User: The target is the thiosulfate sulfurtransferase GlpE from Psychromonas: MSTFKLIEIAETKQRLQSEEAILVDTRDQQSFAADHVKGAFNLNNDTLKEFVDAVEFETPVFVVCYHGNSSKGVAQYLAEQGYEDTYSVEGGMTLWRELFPVESEAKL

The starting binder is this nanobody: QLQLVESGGGLVQAGGSLRLSCTASGSTGWMGWFRQGPGKEREFVAYILVELGFTYYADSVKGRFTISRDNAKNTLYLQMNSLKSEDTAVYYCAASSGSGFEPDVWGKGTRVTVSS

The predicted pose of the binder on its target:
């Protein structure tokens, strides 16, 4: 399967709670540290190999970015690598943090 | 600070072609093009994951536009073919200053006008 699907934030949250799935956050490290969904994996050029090595192709992968645009390309890339159930989350973290709780990391 | 300089904009007839360039002052892992038409919000056009060579396009330009990069020159290109009047916009080069896959550095833009 070589393409991703679109998904809304509320459904993403439901599926993360009900199945073994992973949320991937493609924003830079500073934005991720400032706010992110609990348990999200910060996917970037430095962590991409680790993700592909560790996460099975059958695992549903939801990709979120800041506004929902760049996550489409990352979701498509993952689908082409073999991930069988990939999604781009509409609205991104900009909308997510208005709808649901998020976490922050301590300053370094 | 990473800086981006666009060039190649201009006036072109519908059905024609134009090539945009964007030179980055340093290395980046993510580069792309956005555009803003008259009275519209800035919209995504295309981007490249630089280390992977992976490209992604908005549906509205797929098959007509091609993004590519000359890694030695830190230069991003957008080849625009089969241009339509709705492609008229200011085109912005964008890049990530960090390791993420999202733009936070923007060029000044280059204007493309497609006449019918």
């Amino acid at each position: 399967m070589s393409t991703f699907k679109l998904i809304e934030i509320a459904e993403t949250k439901q599926r993360l709670q009900s199945e073994e799935a992973i949320l991937v956050d493609t924003r830079d490290q500073q934005s991720f540290a400032a706010d992110h969904v609990k348990g999200a994996f910060n996917l970037n050029n430095d962590t991409l190999k680790e993700f592909v090595d560790a996460v099975e192709f059958e695992t549903p992968v939801f990709v979120v970015c800041y506004h929902g645009n760049s996550s489409k390309g990352v979701a498509q890339y993952l689908a082409e690598q073999g991930y069988e159930d990939t999604y781009s989350v509409e609205g991104g973290m900009t909308l997510w943090r208005e709808l649901f709780p998020v976490e922050s990391e301590a300053k370094l | 600070q990473l800086q981006l300089v666009e060039s190649g904009g201009g006036l072109v007839q519908a059905g024609g072609s134009l090539r945009l360039s964007c030179t980055a002052s340093g290395s980046t892992g993510w580069m792309g093009w956005f555009r803003q038409g008259p009275g519209k919000e800035r919209e995504f056009v295309a981007y490249i994951l630089v280390e992977l060579g992976f490209t992604y396009y908005a549906d509205s330009v797929k098959g007509r536009f091609t993004i590519s990069r000359d890694n030695a020159k830190n230069t991003l290109y957008l080849q625009m073919n089969s241009l339509k009047s709705e492609d008229t916009a200011v085109y912005y080069c964008a890049a990530s200053s960090g390791s993420g896959f999202e733009p936070d550095v923007w060029g000044k833009g280059t204007r493309v006008t497609v006449s019918s």

Where do they meet?

Reply: Binder Y47, L52, F54 and Y56 lie against the target's helical stretch from N69 to E80. Binder S99, F101 and E102 reach the target loops around T26, N44 and Y66. Numbering is sequential along each chain and follows no antibody scheme. All structures and effects here are computed, and none is confirmed by experiment.

User: Binder G29 grazes target N45. How would you characterise the impact of G29L on the bound state?

Reply: The bound state is predicted to be destabilised, so the starting design remains the incumbent, the best so far. The mutant has no reliable pose. This position may need glycine's small size or flexibility.

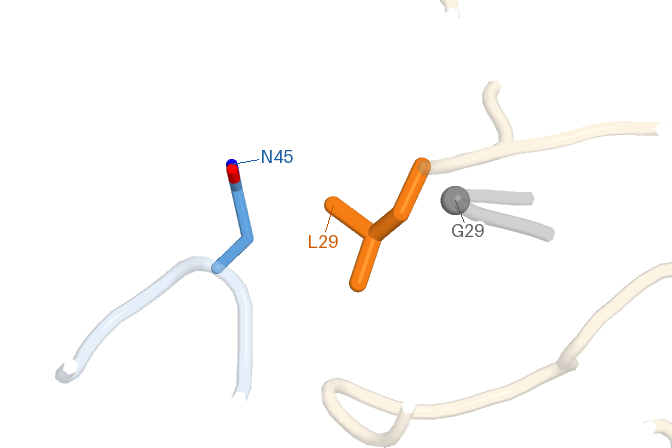
G29L beside target N45, with the old side chain gray, the new one orange and target residues blue. Dashes in these pictures mark polar contacts in a single prediction; the description keeps to bonds found in a majority of the models.

User: Binder G100 brushes target T26, R27, D28 and N44. Gain, loss or no change from G100R?

Reply: A predicted loss. The binder cannot be placed with confidence, perhaps because arginine is too bulky to fit among these loops.

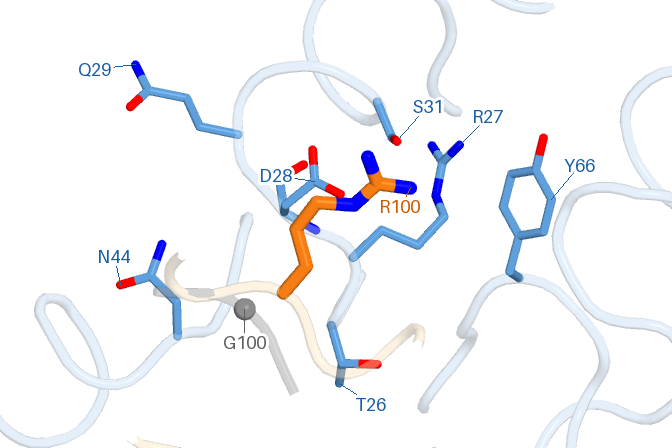
G100R laid onto the incumbent's pose, near target T26, R27, D28 and N44.

User: Binder S99 rests against target N44 and shares a backbone hydrogen bond with N45. Is S99Y/G100P, which also replaces that glycine, likely to strengthen binding?

Reply: No, it probably weakens it, and no dependable pose is predicted. Tyrosine's bulk or proline's rigidity could distort the binder loop.

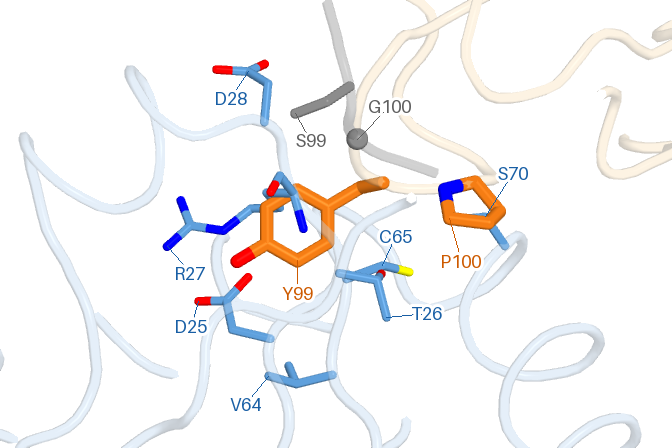
S99Y/G100P laid onto the incumbent's pose, near target T26, R27, D28 and C65.

User: Binder F54 lies on target Q76, Y77 and E80. Binder F101 nestles among target T26, L43, N44, N45 and V74, its backbone hydrogen bonding to T26 and S70. What is the net effect of F54N/F101L?

Reply: A net loss in predicted binding, with an uncertain pose. Removing both rings probably reduces buried surface, though either substitution could be responsible.

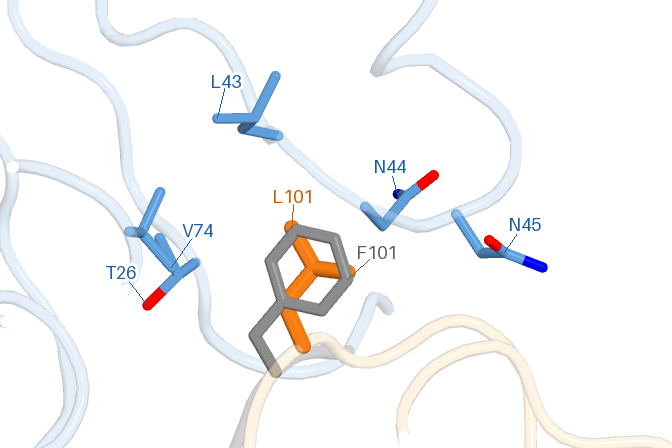
F101L among target T26, L43, N44, N45 and V74.

User: Does F101W, in that same pocket, make this a better binder?

Reply: Yes, it is predicted to, and this mutant becomes the incumbent. W101 keeps the backbone bond to target T26, reaches L48 and hydrogen bonds to N45. The larger ring, with its NH donor, probably fills the pocket better, outweighing lost contacts such as binder F54 with target E80.

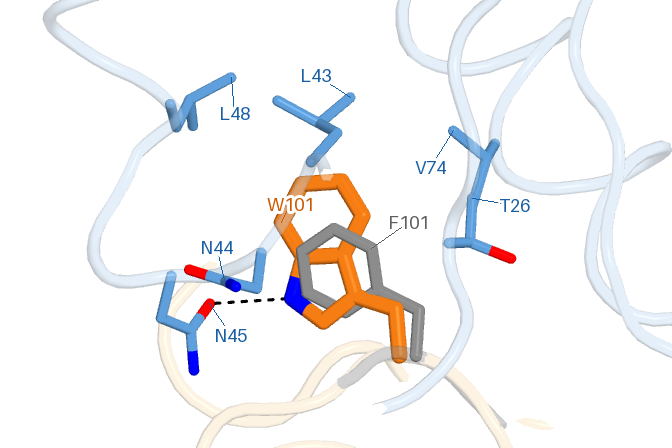
F101W among target T26, L43, N44, N45, L48 and V74.

User: Binder E51 skims target N45, while binder Y56 lies against target F4, K72, G73 and Q76. How does E51D/Y56S affect the bound state?

Reply: The modelled bound state is strongly destabilised, with no trustworthy pose. Serine probably cannot cover the helix as tyrosine does, although E51D may contribute.

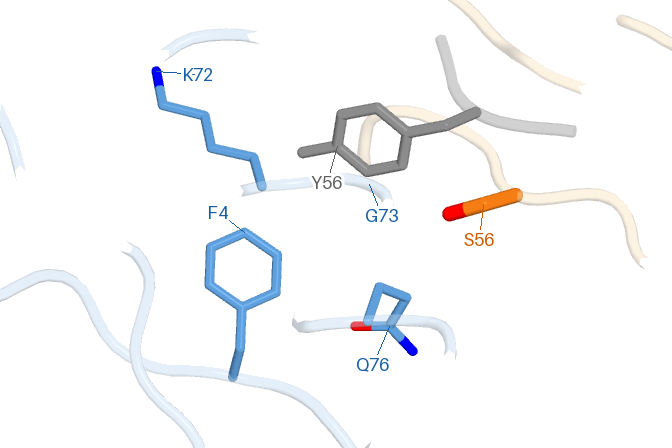
Y56S beside target F4, K72, G73 and Q76.

User: Gain, loss or no change from Y56T, replacing only that tyrosine?

Reply: A large predicted loss, and the pose is unresolved. This isolates Y56 as important, probably because its broad ring lies close over target G73, which has no side chain, in a way threonine cannot.

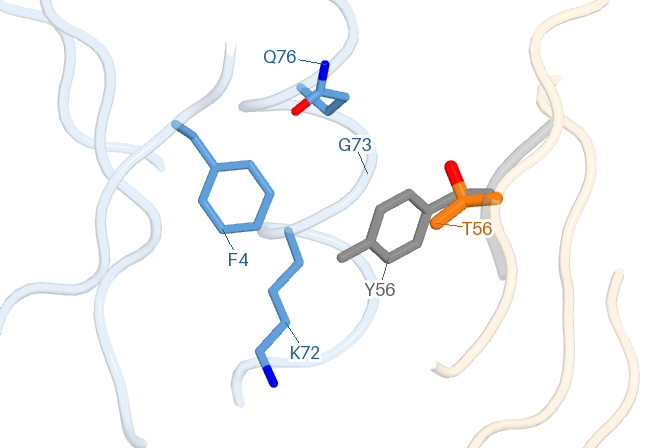
Y56T laid onto the incumbent's pose, beside target F4, K72, G73 and Q76.

User: Binder W30 hydrogen bonds to target S70, and binder D104 sits near the similarly negative target D28. Is W30L/D104N likely to strengthen binding?

Reply: Yes, that is the prediction, and both substitutions join F101W in the incumbent. L30 only grazes target S70, as N104 does target D28. Binder F54 regains target E80, and binder E102 trades target C65 for R27. Relief of charge repulsion is a plausible cause, but neither substitution appears alone.

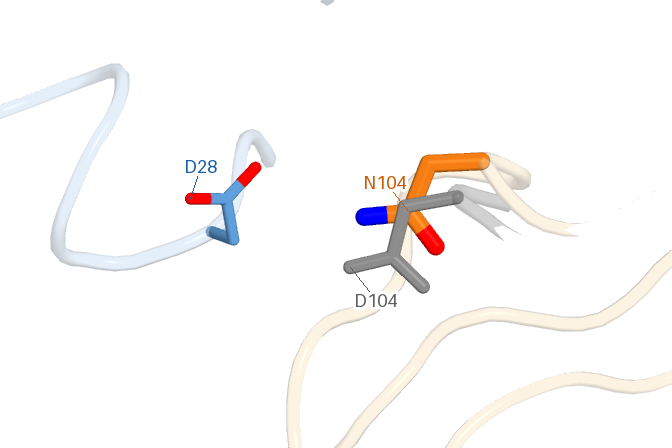
D104N beside target D28.

User: Binder L49 lightly touches target V74, and binder W101 fills the pocket between target L43, L48 and V74. What is the net effect of altering the incumbent to give L49D/W101H?

Reply: A large net loss in predicted binding, leaving no credible pose. A charge beside V74 and a smaller, more polar ring may both suit this greasy patch poorly.

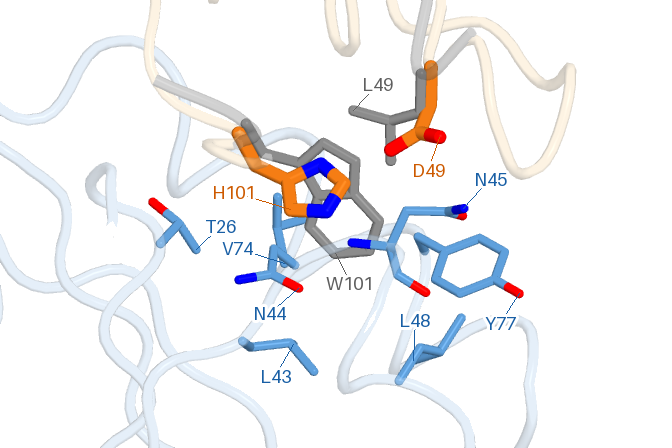
L49D/W101H laid onto the incumbent's pose, near target L43, L48, V74 and Y77.

User: Binder Y47 hydrogen bonds to the target backbone at S70, G73 and V74, next to the patch under binder Y56. Does Y47D/Y56S make a better binder?

Reply: No, a worse one is predicted. D47 makes no consistent target contact, and S56 just brushes G73. Both side chains appear too short to engage the helix.

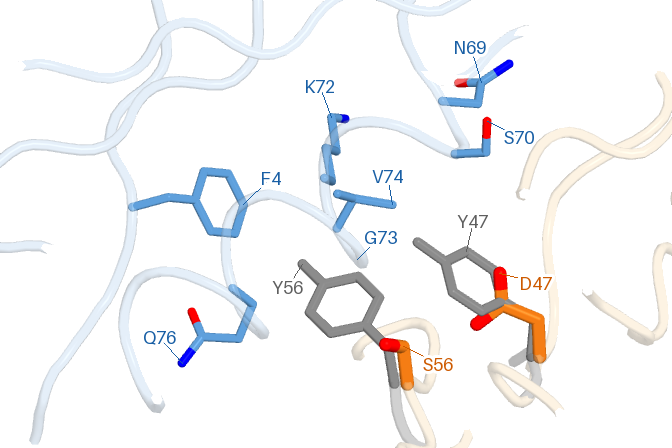
Y47D/Y56S near target F4, S70, K72, G73, V74 and Q76.

User: Next to the pocket-filling W101, binder E102 touches target R27 and Y66 and hydrogen bonds to S70 and the Y66 backbone. What does W101L/E102D do to the bound state?

Reply: Its predicted stability is essentially unaltered, so the incumbent stays. L101 keeps target L43, N44 and V74 but loses N45 and L48. D102 retains the hydrogen bonds and exchanges target R27 for T26 and C65. Leucine may be adequate here, or the substitutions may offset each other.

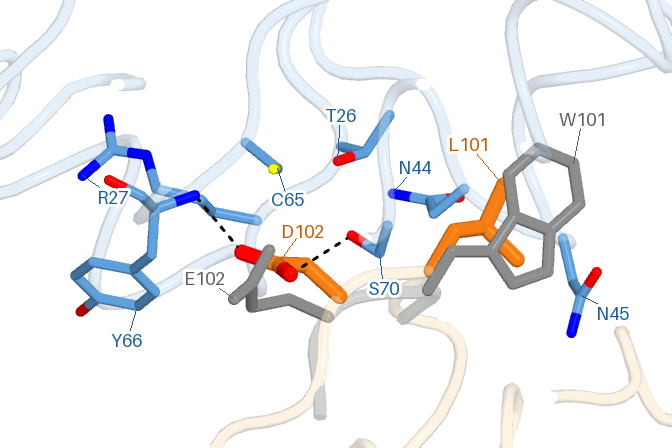
W101L/E102D near target T26, R27, N44, N45, C65, Y66 and S70.

User: Binder S99 now hydrogen bonds to target D46, and W101 still occupies its pocket. Gain, loss or no change from S99Y/W101Y?

Reply: A large computed loss, without a reliable pose. Y99 may crowd the interface, or Y101 may bury a hydroxyl without a partner.

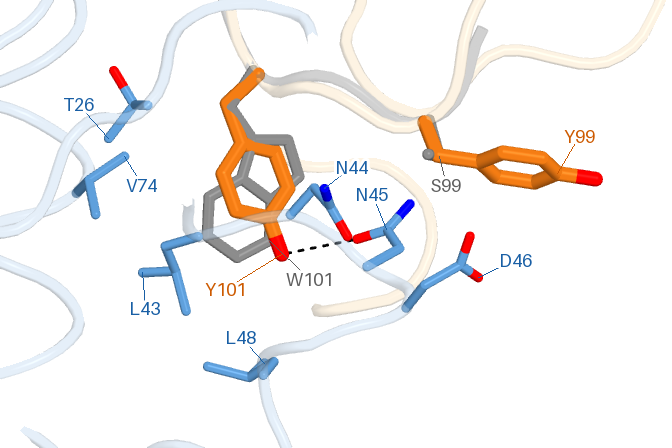
S99Y/W101Y near target L43, N45, D46, L48 and V74.

User: Binder F54 covers target G73, Q76, Y77 and E80. Is F54M/S99L, which also replaces the serine bonded to target D46, likely to strengthen binding?

Reply: No, it is expected to weaken it greatly. The pose is too uncertain to show why, but methionine lacks a flat ring and leucine's side chain cannot hydrogen bond.

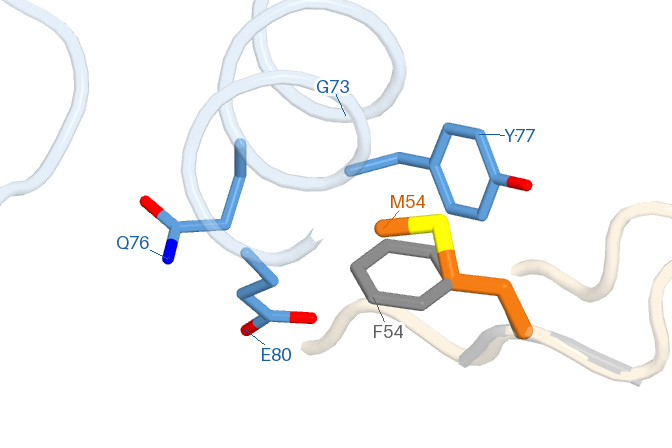
F54M beside target G73, Q76, Y77 and E80.

User: Binder E102 bonds to target Y66 and S70, while binder N104 hardly reaches target D28. What is the net effect of E102D/N104R?

Reply: A net gain in predicted binding, and both substitutions enter the incumbent. R104 forms a salt bridge with target D28 and lies against Y66, hydrogen bonding to it. D102 keeps the hydrogen bonds and adds target C65, while binder S97 meets target D28. The new charge pair is the likeliest reason, though E102D may share the credit.

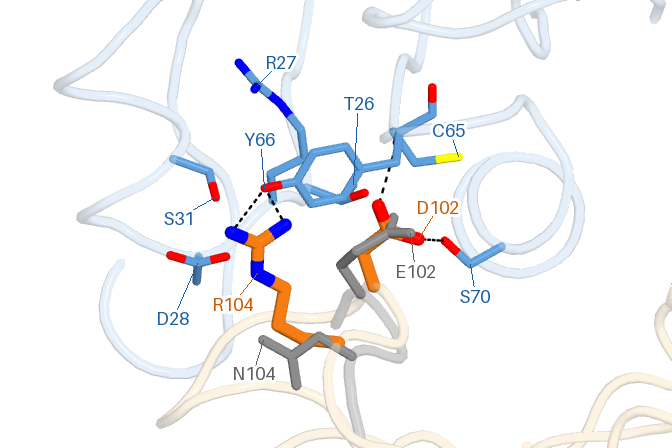
E102D/N104R near target R27, D28, C65, Y66 and S70.

User: Binder F54 and Y56 together cover target F4 and the helix face from K72 to E80. Does F54V/Y56F make a better binder?

Reply: No, a far worse one by prediction. V54 retains only target Y77, and F56 only G73. The shrunken footprint probably explains it, but the missing ring and missing hydroxyl cannot be weighed separately.

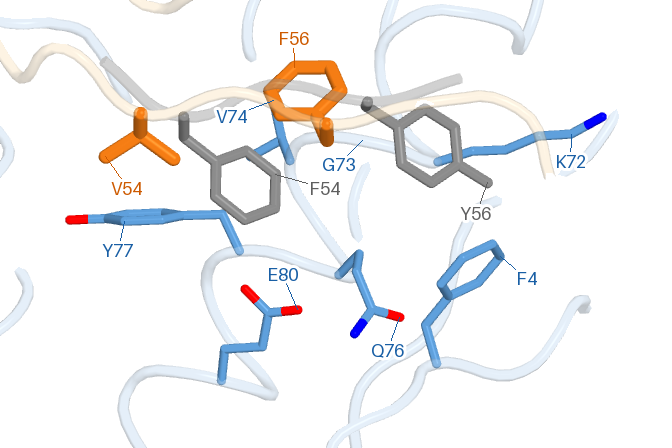
F54V/Y56F near target F4, K72, G73, Q76, Y77 and E80.

User: Binder W101 spans the pocket out to target L48, and binder R104 pairs with target D28. How would you characterise the impact of W101L/R104D?

Reply: The bound state is predicted to be strongly destabilised. L101 loses target N45 and L48, D104 puts a negative charge beside D28, and binder D102 no longer rests against target R27 or Y66. Since L101 is tolerated in W101L/E102D, the charge reversal is the likelier cause.

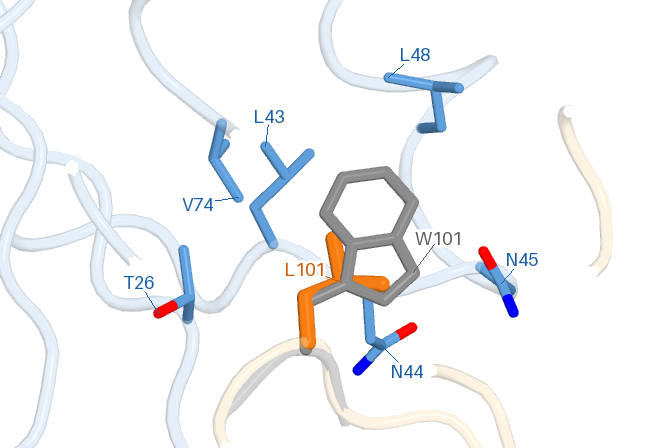
W101L among target T26, L43, N44, N45, L48 and V74.

User: Which design ranks highest overall?

Reply: The one carrying W30L/F101W/E102D/D104R relative to the start. It ranks far above the starting design and has a confidently predicted interface: QLQLVESGGGLVQAGGSLRLSCTASGSTGLMGWFRQGPGKEREFVAYILVELGFTYYADSVKGRFTISRDNAKNTLYLQMNSLKSEDTAVYYCAASSGSGWDPRVWGKGTRVTVSS

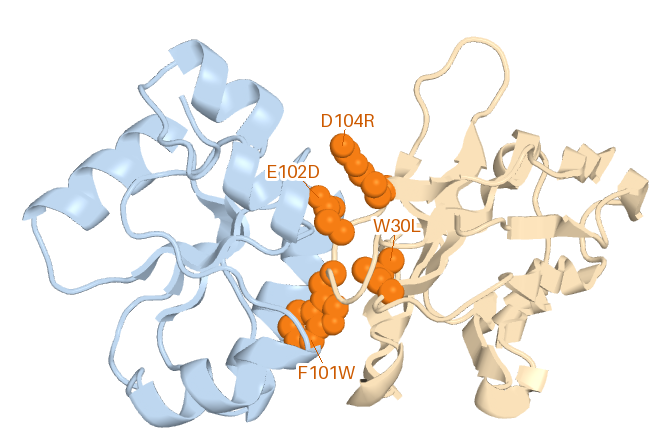
The whole final complex, with the target pale blue, the binder pale orange and side chains that differ from the start as orange spheres.

User: What does this target want from a binder?

Reply: Along the target helix, the predictions favour aromatic binder residues: Y47 to hydrogen bond to the backbone, with F54 and Y56 covering the surface around target G73, Q76 and Y77. The evidence is most direct for Y56.

In the pocket lined by target L43, L48 and V74, they favour a large hydrophobic side chain at binder 101. Tryptophan beats phenylalanine, and leucine is tolerated in one pairing. At the target loops, they favour either acidic residue at binder 102, bonding to Y66 and S70, and arginine at binder 104 opposite D28, though both preferences rest on paired substitutions. Binder W30 appears dispensable.

They disfavour short side chains on the helix face, a negative charge near target D28, and bulky replacements for binder G29, G100 and probably S99.